Designing a minibinder against an ester cyclase

The target was an ester cyclase from Plantactinospora sp. KBS50.

Target sequence: MSLDATGVAVGGNRTGVELVRRIVRTVVNDGDLGAVPDLFAADYVLRKAGLSVPRGPEAIKMLVRQWRDAFPDYHVEIEAVIAAGDVVACRYVASGTHRGALLGVPPTDRAFTVRGTDVHRLADGLVAESWLADDLPRILTEVGFLTPSASSRWT

Starting binder sequence: MARRDDDDDDDDDFDDDDFFEDHEEQLRFLREMLERHLRNPPEYNQLMDFLREDVDEIDELYERDPEIRRAERRLNRRMSRRFREERRRR

Co-folded model of the target and the binder:
């Protein structure tokens, strides 16, 4: 398990990009939540509009678990990633099929493909803060999930 | 008179200062994070140039359809409540 990170004293940006690529591969795409403590700071803060989560790495584990329960084939492909100083910004394409219940709403078996953007702040080689901007509205539209609280069909 | 249990304090890990609903606040948090941690103007400009299209897309998302935005908000509230309930159960 050599990281090969580089016996190079990194000029800053490559280590952060590699960390984010590793998170996407292992935590998000593989669902390996056991890797989270090695990748995220103990005082990690996750910031997403409308979402209240606990501080610490458990926030990302809860979010990923919930998401992959609804979309077992959820997959993220990075389109572009850039680091400057201790900040890494990542533009991605995500896809999945609604095969599991999403917060109690039955699956529709429809698929989605959307773009999203995440920005991470690093500290001591770990992700300390994330700013997440997924396209949940488009996901909901593409999987046919419209105003779930108004539909008795799903309760 | 019945009292509600609205001062439940068992959620010390949840910080209300981290919560926001408004996309203008979301963009403000991003700018503040970048300004706080990227004090080198070239680095700040490089990231802002990279994010310009993404910021425009975020603005478009929140203008697209009020009914879809309400559905998104309801799902996020359900998710947030589930996270709190899971922490309480241990």
């Amino acid at each position: 398990m050599s990281l090969d990170a580089t016996g190079v004293a990194v000029g800053g940006n490559r280590t952060g990009v590699e960390l984010v690529r590793r998170i996407v591969r292992t935590v998000v795409n593989d669902g390996d939540l056991g890797a989270v403590p090695d990748l995220f700071a103990a005082d990690y803060v996750l910031r997403k509009a409308g979402l209240s989560v606990p501080r610490g790495p458990e926030a990302i584990k809860m979010l990923v678990r919930q998401w992959r329960d609804a979309f077992p084939d959820y997959h993220v492909e990075i389109e572009a990633v850039i680091a400057a100083g201790d900040v890494v910004a990542c533009r991605y394409v995500a896809s999945g099929t609604h095969r599991g219940a999403l917060l109690g709403v039955p699956p529709t078996d429809r698929a989605f493909t959307v773009r999203g953007t995440d920005v991470h702040r690093l500290a001591d080689g770990l992700v300390a803060e994330s700013w997440l901007a997924d396209d949940l509205p488009r996901i909901l539209t593409e999987v046919g999930f419209l105003t779930p609280s108004a539909s008795s069909r799903w309760t | 008179m019945a009292r509600r249990d609205d001062d439940d304090d068992d959620d010390d890990d949840f910080d209300d200062d981290d919560f926001f609903e408004d996309h203008e606040e979301q963009l403000r948090f991003l700018r503040e994070m970048l300004e706080r941690h990227l004090r080198n103007p070239p680095e700040y400009n490089q990231l802002m140039d990279f994010l310009r299209e993404d910021v425009d897309e975020i603005d478009e998302l929140y203008e697209r359809d009020p009914e879809i935005r309400r559905a998104e908000r309801r799902l996020n509230r359900r998710m947030s409540r589930r996270f709190r309930e899971e922490r309480r159960r241990r």

All structures and changes in binding described here were computed predictions, not laboratory measurements.

1. The first variant carried D18R, M79L and R87S. Binder D18 had formed salt bridges with target R47 and R55, M79 had rested against target L51, Q66 and L103, and R87 against target M62. Predicted affinity was essentially unchanged, and the starting design was kept. L79 reached the same partners as methionine, suggesting that either hydrophobic side chain suited this patch. R18 put a positive charge near target R47 and S87 only grazed the target, so the original contacts at these positions may have contributed little.

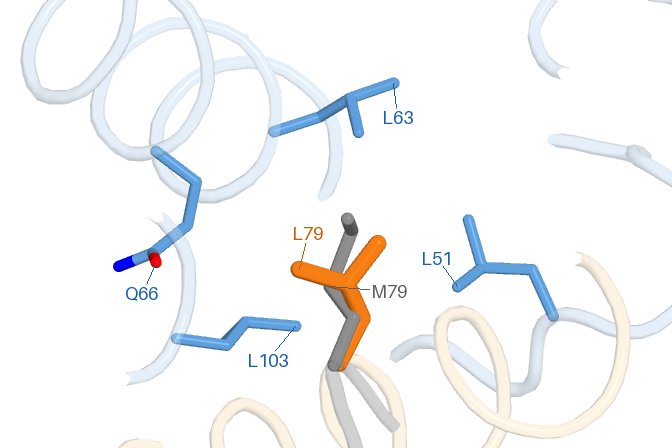
M79L beside target L51, L63, Q66 and L103, with the old side chain in gray, the new one in orange and target residues in blue. Throughout, dashed lines are the polar contacts of just the one model drawn; the text follows the consensus of the predictions, so the two can differ.

2. L47E, L51A and E67A were made together. In the binder's third helix, L47 had touched target A84 and V87, and L51 had touched target A89 and V119; E67, in the fourth helix, had only brushed target T147. This variant was predicted to bind much worse and was dropped. It could not be placed reliably on the target, so its contacts were unknown. Adding a charge and removing bulk opposite the target's nonpolar strand residues were both plausible causes.

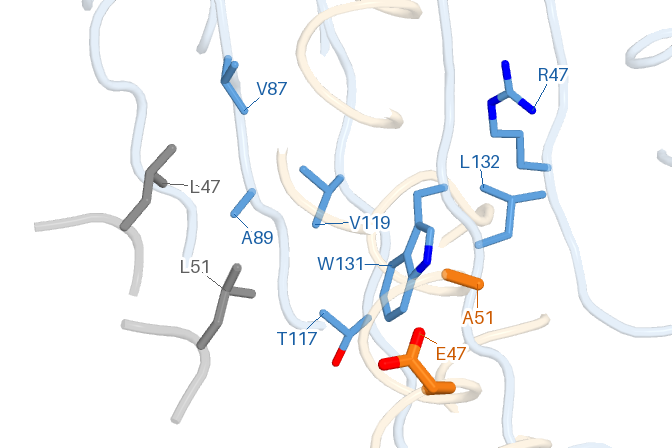
L47E and L51A, laid onto the earlier design's pose, with target V87, A89, T117, V119 and W131.

3. The single mutation F19Y altered a binder loop residue that lay along target G50, L51 and S52. Binding was expected to stay about the same, and the starting design remained the best so far. Tyrosine met the same stretch of target loop, so its extra hydroxyl apparently offered little and cost little.

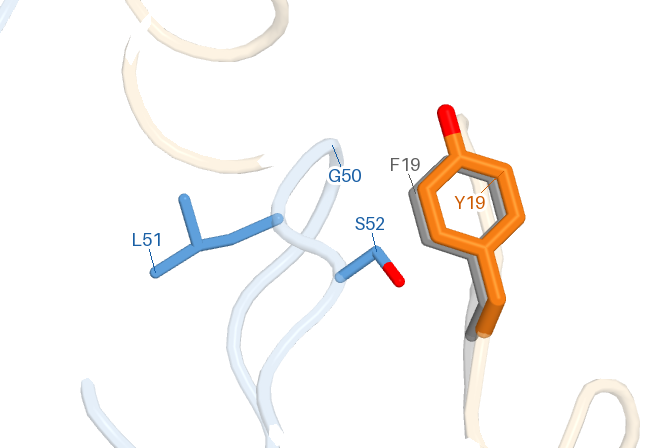
F19Y next to target G50, L51 and S52.

4. The next variant combined F19E, L61Y and N76T. Binder F19 had lain along target G50 to S52, L61 in the third helix had grazed target D135, and N76 in the fourth had touched target G50 and hydrogen-bonded to the backbone of target A49. Predicted affinity was higher, and this became the best design so far. In a shifted pose, Y61 lay against target P137, R138 and T141, while T76 bonded to the backbone of target G50 and touched target L51. E19 had no stable partner. The larger ring may have helped, as may threonine's pairing of a hydroxyl with a methyl group, but their effects could not be separated here.

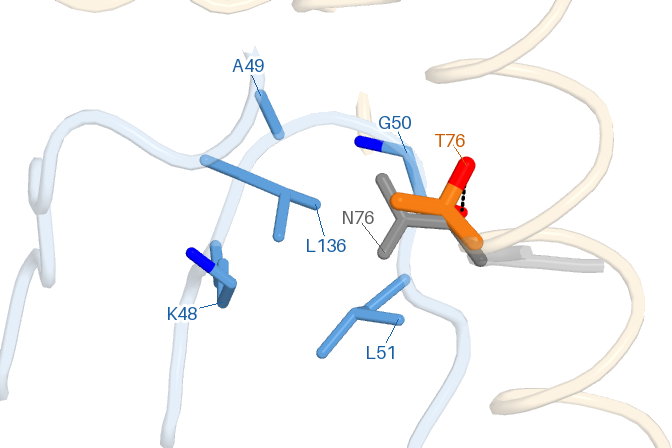
N76T among target K48, A49, G50, L51 and L136.

5. H23D, H37N and F83L followed. In the binder's second helix, H23 had touched target A133, D135 and P137 and bonded to the backbone of target D134, while H37 had met target V87. Binder F83, in the fourth helix, had covered target L51, V53, M62, L63 and Q66. The variant was expected to be a much weaker binder and was set aside. The pose moved, D23 and N37 made only glancing contact, and L83 no longer reached target L51 or Q66. The smaller side chains probably filled these sites less well, and aspartate may also have been unwelcome near target D134 and D135.

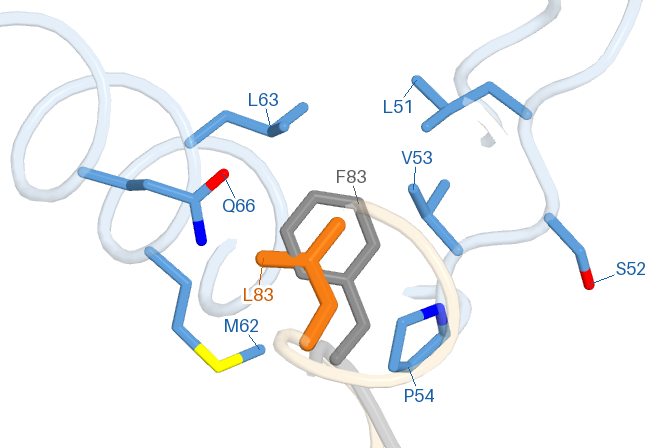
F83L with target L51, V53, M62, L63 and Q66.

6. Y61L alone restored leucine where the binder's tyrosine had met target P137, R138 and T141. The mutation was expected to reduce affinity, so Y61 stayed. Of those partners, leucine kept only P137, and the binder shifted, losing backbone hydrogen bonds to target G50, V53 and R55. In this sequence background, the larger ring seemed to help hold the pose.

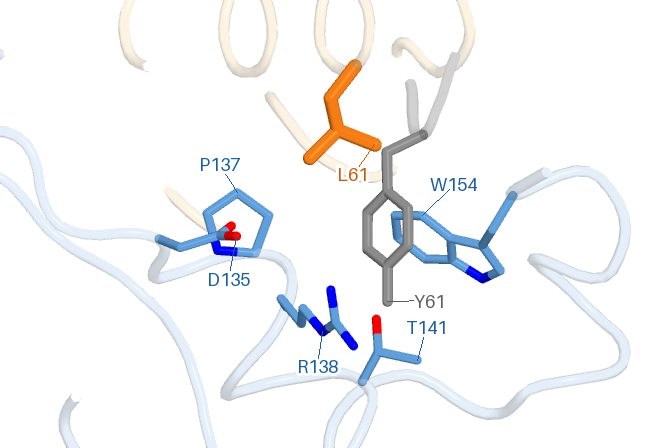
Y61L near target D135, P137, R138 and T141.

7. This variant brought together F14W, I58D and R90K. Binder F14, in the first helix, had lain over target S52, V53 and P54; I58, in the third, had touched target P137; and the terminal R90 had skimmed target E58 and M62. Predicted affinity was far lower, and none of the mutations was kept. The binder moved, leaving all three new residues without a lasting contact. An aspartate would be a poor substitute for isoleucine against a proline ring, although the bulkier tryptophan could also have contributed.

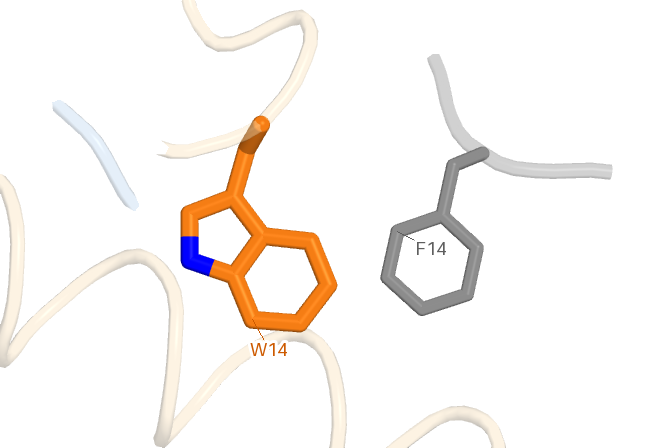
F14W, with the old binder laid onto the new pose and no target residue close enough to be drawn.

8. D13N, E21I and H23A were tried next. Binder D13 had shared a backbone hydrogen bond with target R55, E21 had brushed target A49 and G50, and H23 had engaged target A133 to D135 and P137. The variant was predicted to bind worse and was not carried forward. I21 gained a backbone bond with target G50, but N13 lost its partner and A23 retained only target P137. Alanine cannot reproduce histidine's reach or side-chain hydrogen bonding, which offered one possible explanation.

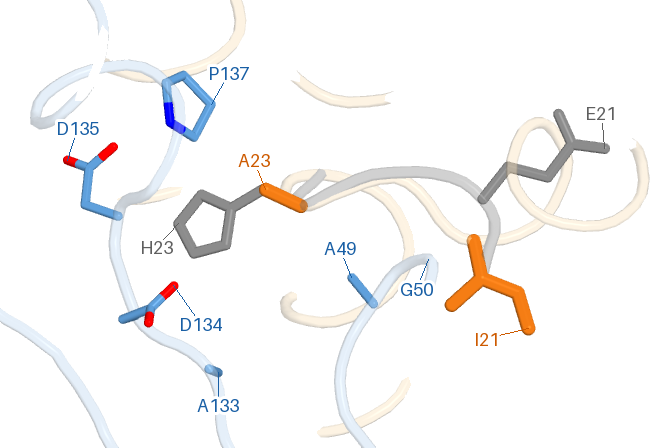
H23A and E21I with target A49, G50, A133, D134, D135 and P137.

9. Another variant carried R39I, S80H and R90F. Binder R39 had no regular partner and R90 only marginal ones, whereas S80, in the fourth helix, had hydrogen-bonded to the backbone of target G50 and S52. Together the mutations were expected to reduce affinity greatly, and they were discarded. In an altered pose, I39 reached target V87, F90 found no stable contact, and H80 kept the bond to S52 but not to G50. Histidine may have been too large for a site where serine sat close to the target's backbone.

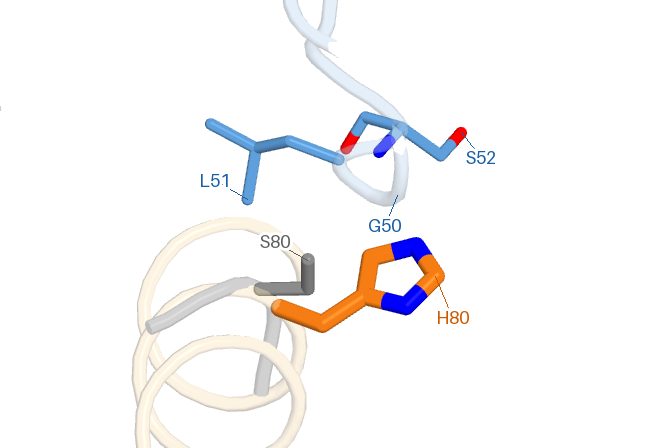
S80H beside target G50, L51 and S52.

10. F50W changed a single residue in the binder's third helix, where phenylalanine had leaned on target R91. The result was expected to be a stronger binder and became the best design so far. Tryptophan spanned target A80, I82, R91 and T117. Nearby, binder Q46 gained contact with target I82, and binder L47 with target A89 and V119. The broader indole ring probably covered the target's strands more fully and seated the helix better, outweighing the contacts lost by binder D13 and F14.

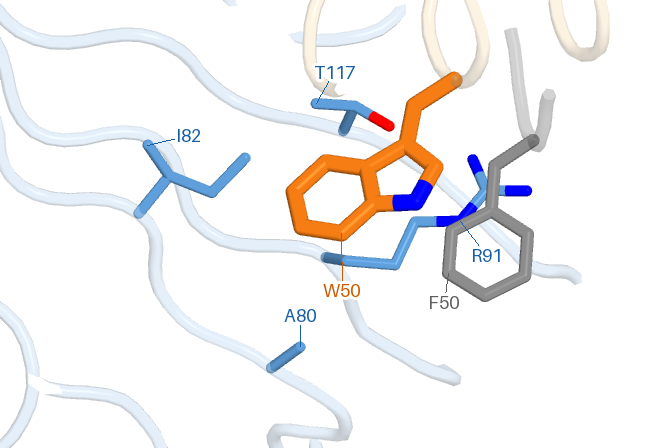
F50W against target A80, I82, R91 and T117.

11. L38N, E43D and Q46N were then introduced. Binder L38, in the loop before the third helix, had touched target A84 and V87, while E43 and Q46 had both rested on target I82. Predicted affinity was much lower, so the design from variant 10 was retained. No dependable arrangement of the complex emerged. Short polar side chains would probably cover this hydrophobic patch poorly, since even glutamate and glutamine offer more nonpolar length than aspartate and asparagine.

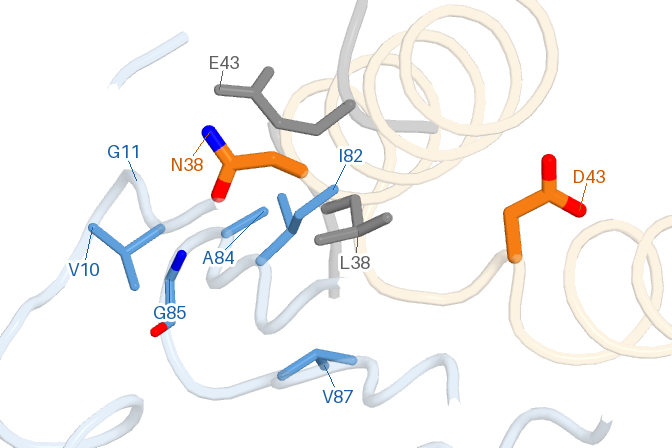
L38N and E43D with target I82, A84, G85 and V87.

12. The next mutations were L47I, D54S and E72R. Binder L47 had contacted target A89 and V119, and D54 had formed a salt bridge with target R91 and hydrogen bonds with target T117. Binder E72 had touched target L136 and P137, close to the like charge of target D134. This variant was predicted to bind far worse and was rejected. I47 exchanged target V119 for I82, and S54 still bonded to T117 but lost the salt bridge. R72 kept its nonpolar contacts and bonded to the backbone of target A49, while binder Q26 lost its own bond there. The missing charge at position 54 was a likely cause, though it was not isolated.

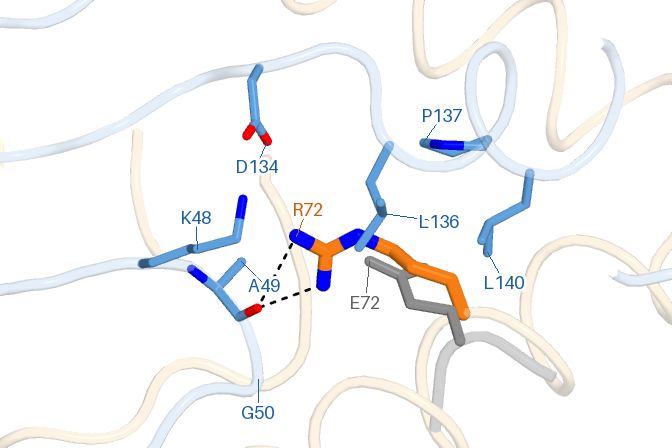
E72R among target A49, D134, L136 and P137.

13. L47M, R64H and F83K came as a set. Binder L47 had sat against target A89 and V119, R64 had no consistent contact, and F83 had covered target V53, P54 and M62. A much weaker binder was predicted, leaving the best design so far unchanged. As the pose shifted, M47 met target I82, V87 and A89, and neither H64 nor K83 held onto the target. Replacing an aromatic ring with a charge on a hydrophobic patch seemed the clearest liability, though the altered fit at position 47 may have added to it.

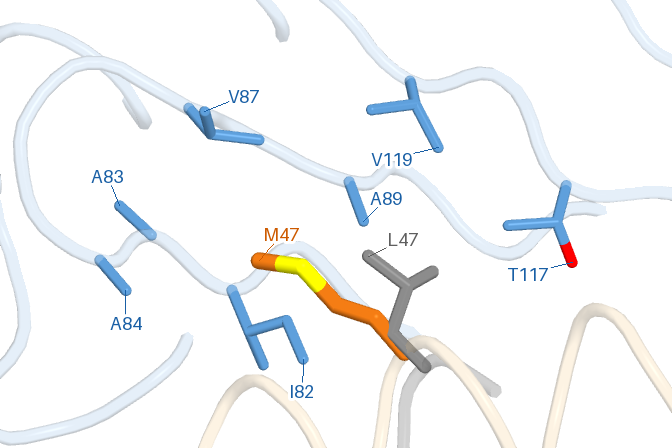
L47M with target I82, V87, A89 and V119.

14. In this variant the mutations were L38T, Y62K and D65L. Binder L38 had touched target A84 and V87, Y62 had leaned on target P137, and D65 had grazed target L146. Predicted affinity was sharply lower, and the variant was dropped. T38 kept A84 but lost V87, K62 still met P137, and L65 skimmed target T141. These modest contact changes did not explain so large an effect.

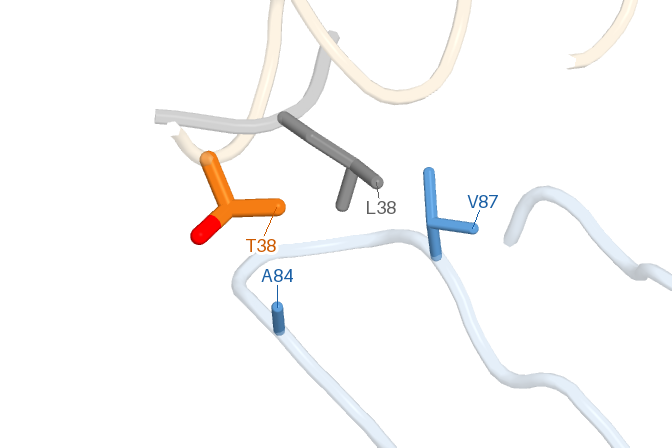
L38T beside target A84 and V87.

15. M33F, Y61L and E72N were combined. Binder M33, in the second helix, had touched target V87 and W131; Y61 had met target P137, R138 and T141; and E72 had lain on target L136 and P137 near the acidic D134. The combination was expected to enhance affinity and became the best design so far. F33 added contact with target R121, L61 kept R138 and T141, and N72 kept P137 without placing a negative charge near D134. Because Y61L alone had been unfavorable in variant 6, the gain probably came from the larger ring at 33, the relief of repulsion at 72, or both. Leucine may also have fitted better in this background.

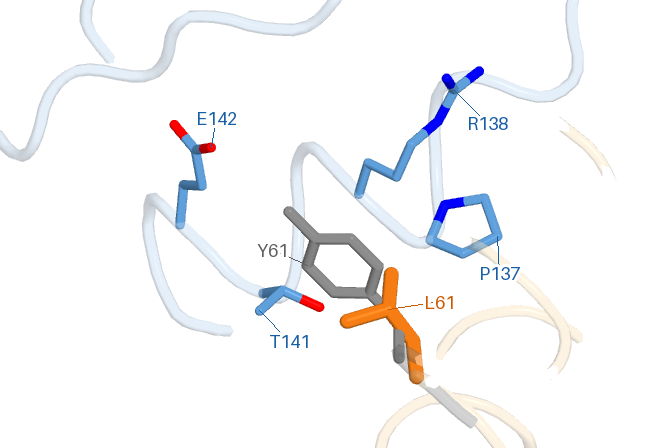
Y61L with target P137, R138, T141 and E142.

Variant 15 was the best design overall and was predicted to bind far better than the starting design. It carried F19E, M33F, F50W, E72N and N76T, with position 61 back at its original leucine.

Final binder sequence: MARRDDDDDDDDDFDDDDEFEDHEEQLRFLREFLERHLRNPPEYNQLMDWLREDVDEIDELYERDPEIRRANRRLTRRMSRRFREERRRR

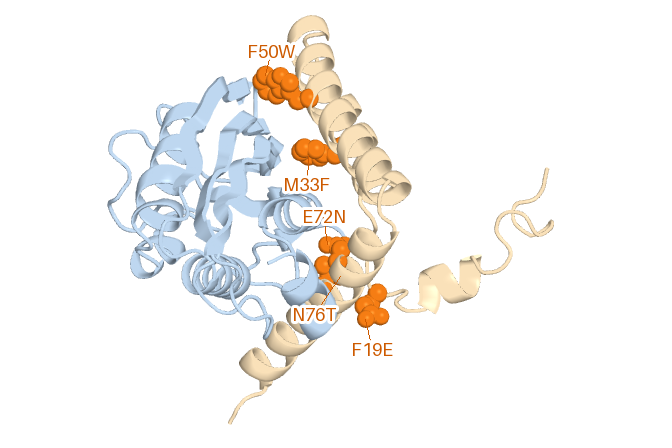
The final complex, with the target in pale blue, the binder in pale orange and side chains that differ from the start as orange spheres.

Against the target's strands, the predictions favored broad hydrophobic coverage from the binder's second and third helices. The clearest case was tryptophan at binder position 50, over target A80, I82, R91 and T117. Evidence from combined mutations also supported an aromatic ring at 33, leucines at 38, 47 and 51 facing target A84, A89 and V119, and an aspartate at 54 paired with target R91 and T117.

Around the target's loops and helices, the favored binder had small hydroxyl-bearing residues at 76 and 80 to bond with the backbone of target G50 and S52, and phenylalanine at 83 over target V53, P54 and M62. Near target D134 and P137, it had histidine at 23, isoleucine at 58 and a neutral residue at 72. Binder position 19 tolerated quite different side chains, and the value of tyrosine over leucine at 61 was shown in only one background. The predictions disfavored variants that put charges on the hydrophobic patches, shortened the side chains covering them, enlarged residue 80 or removed the acid at 54, although each of these changes was made alongside others.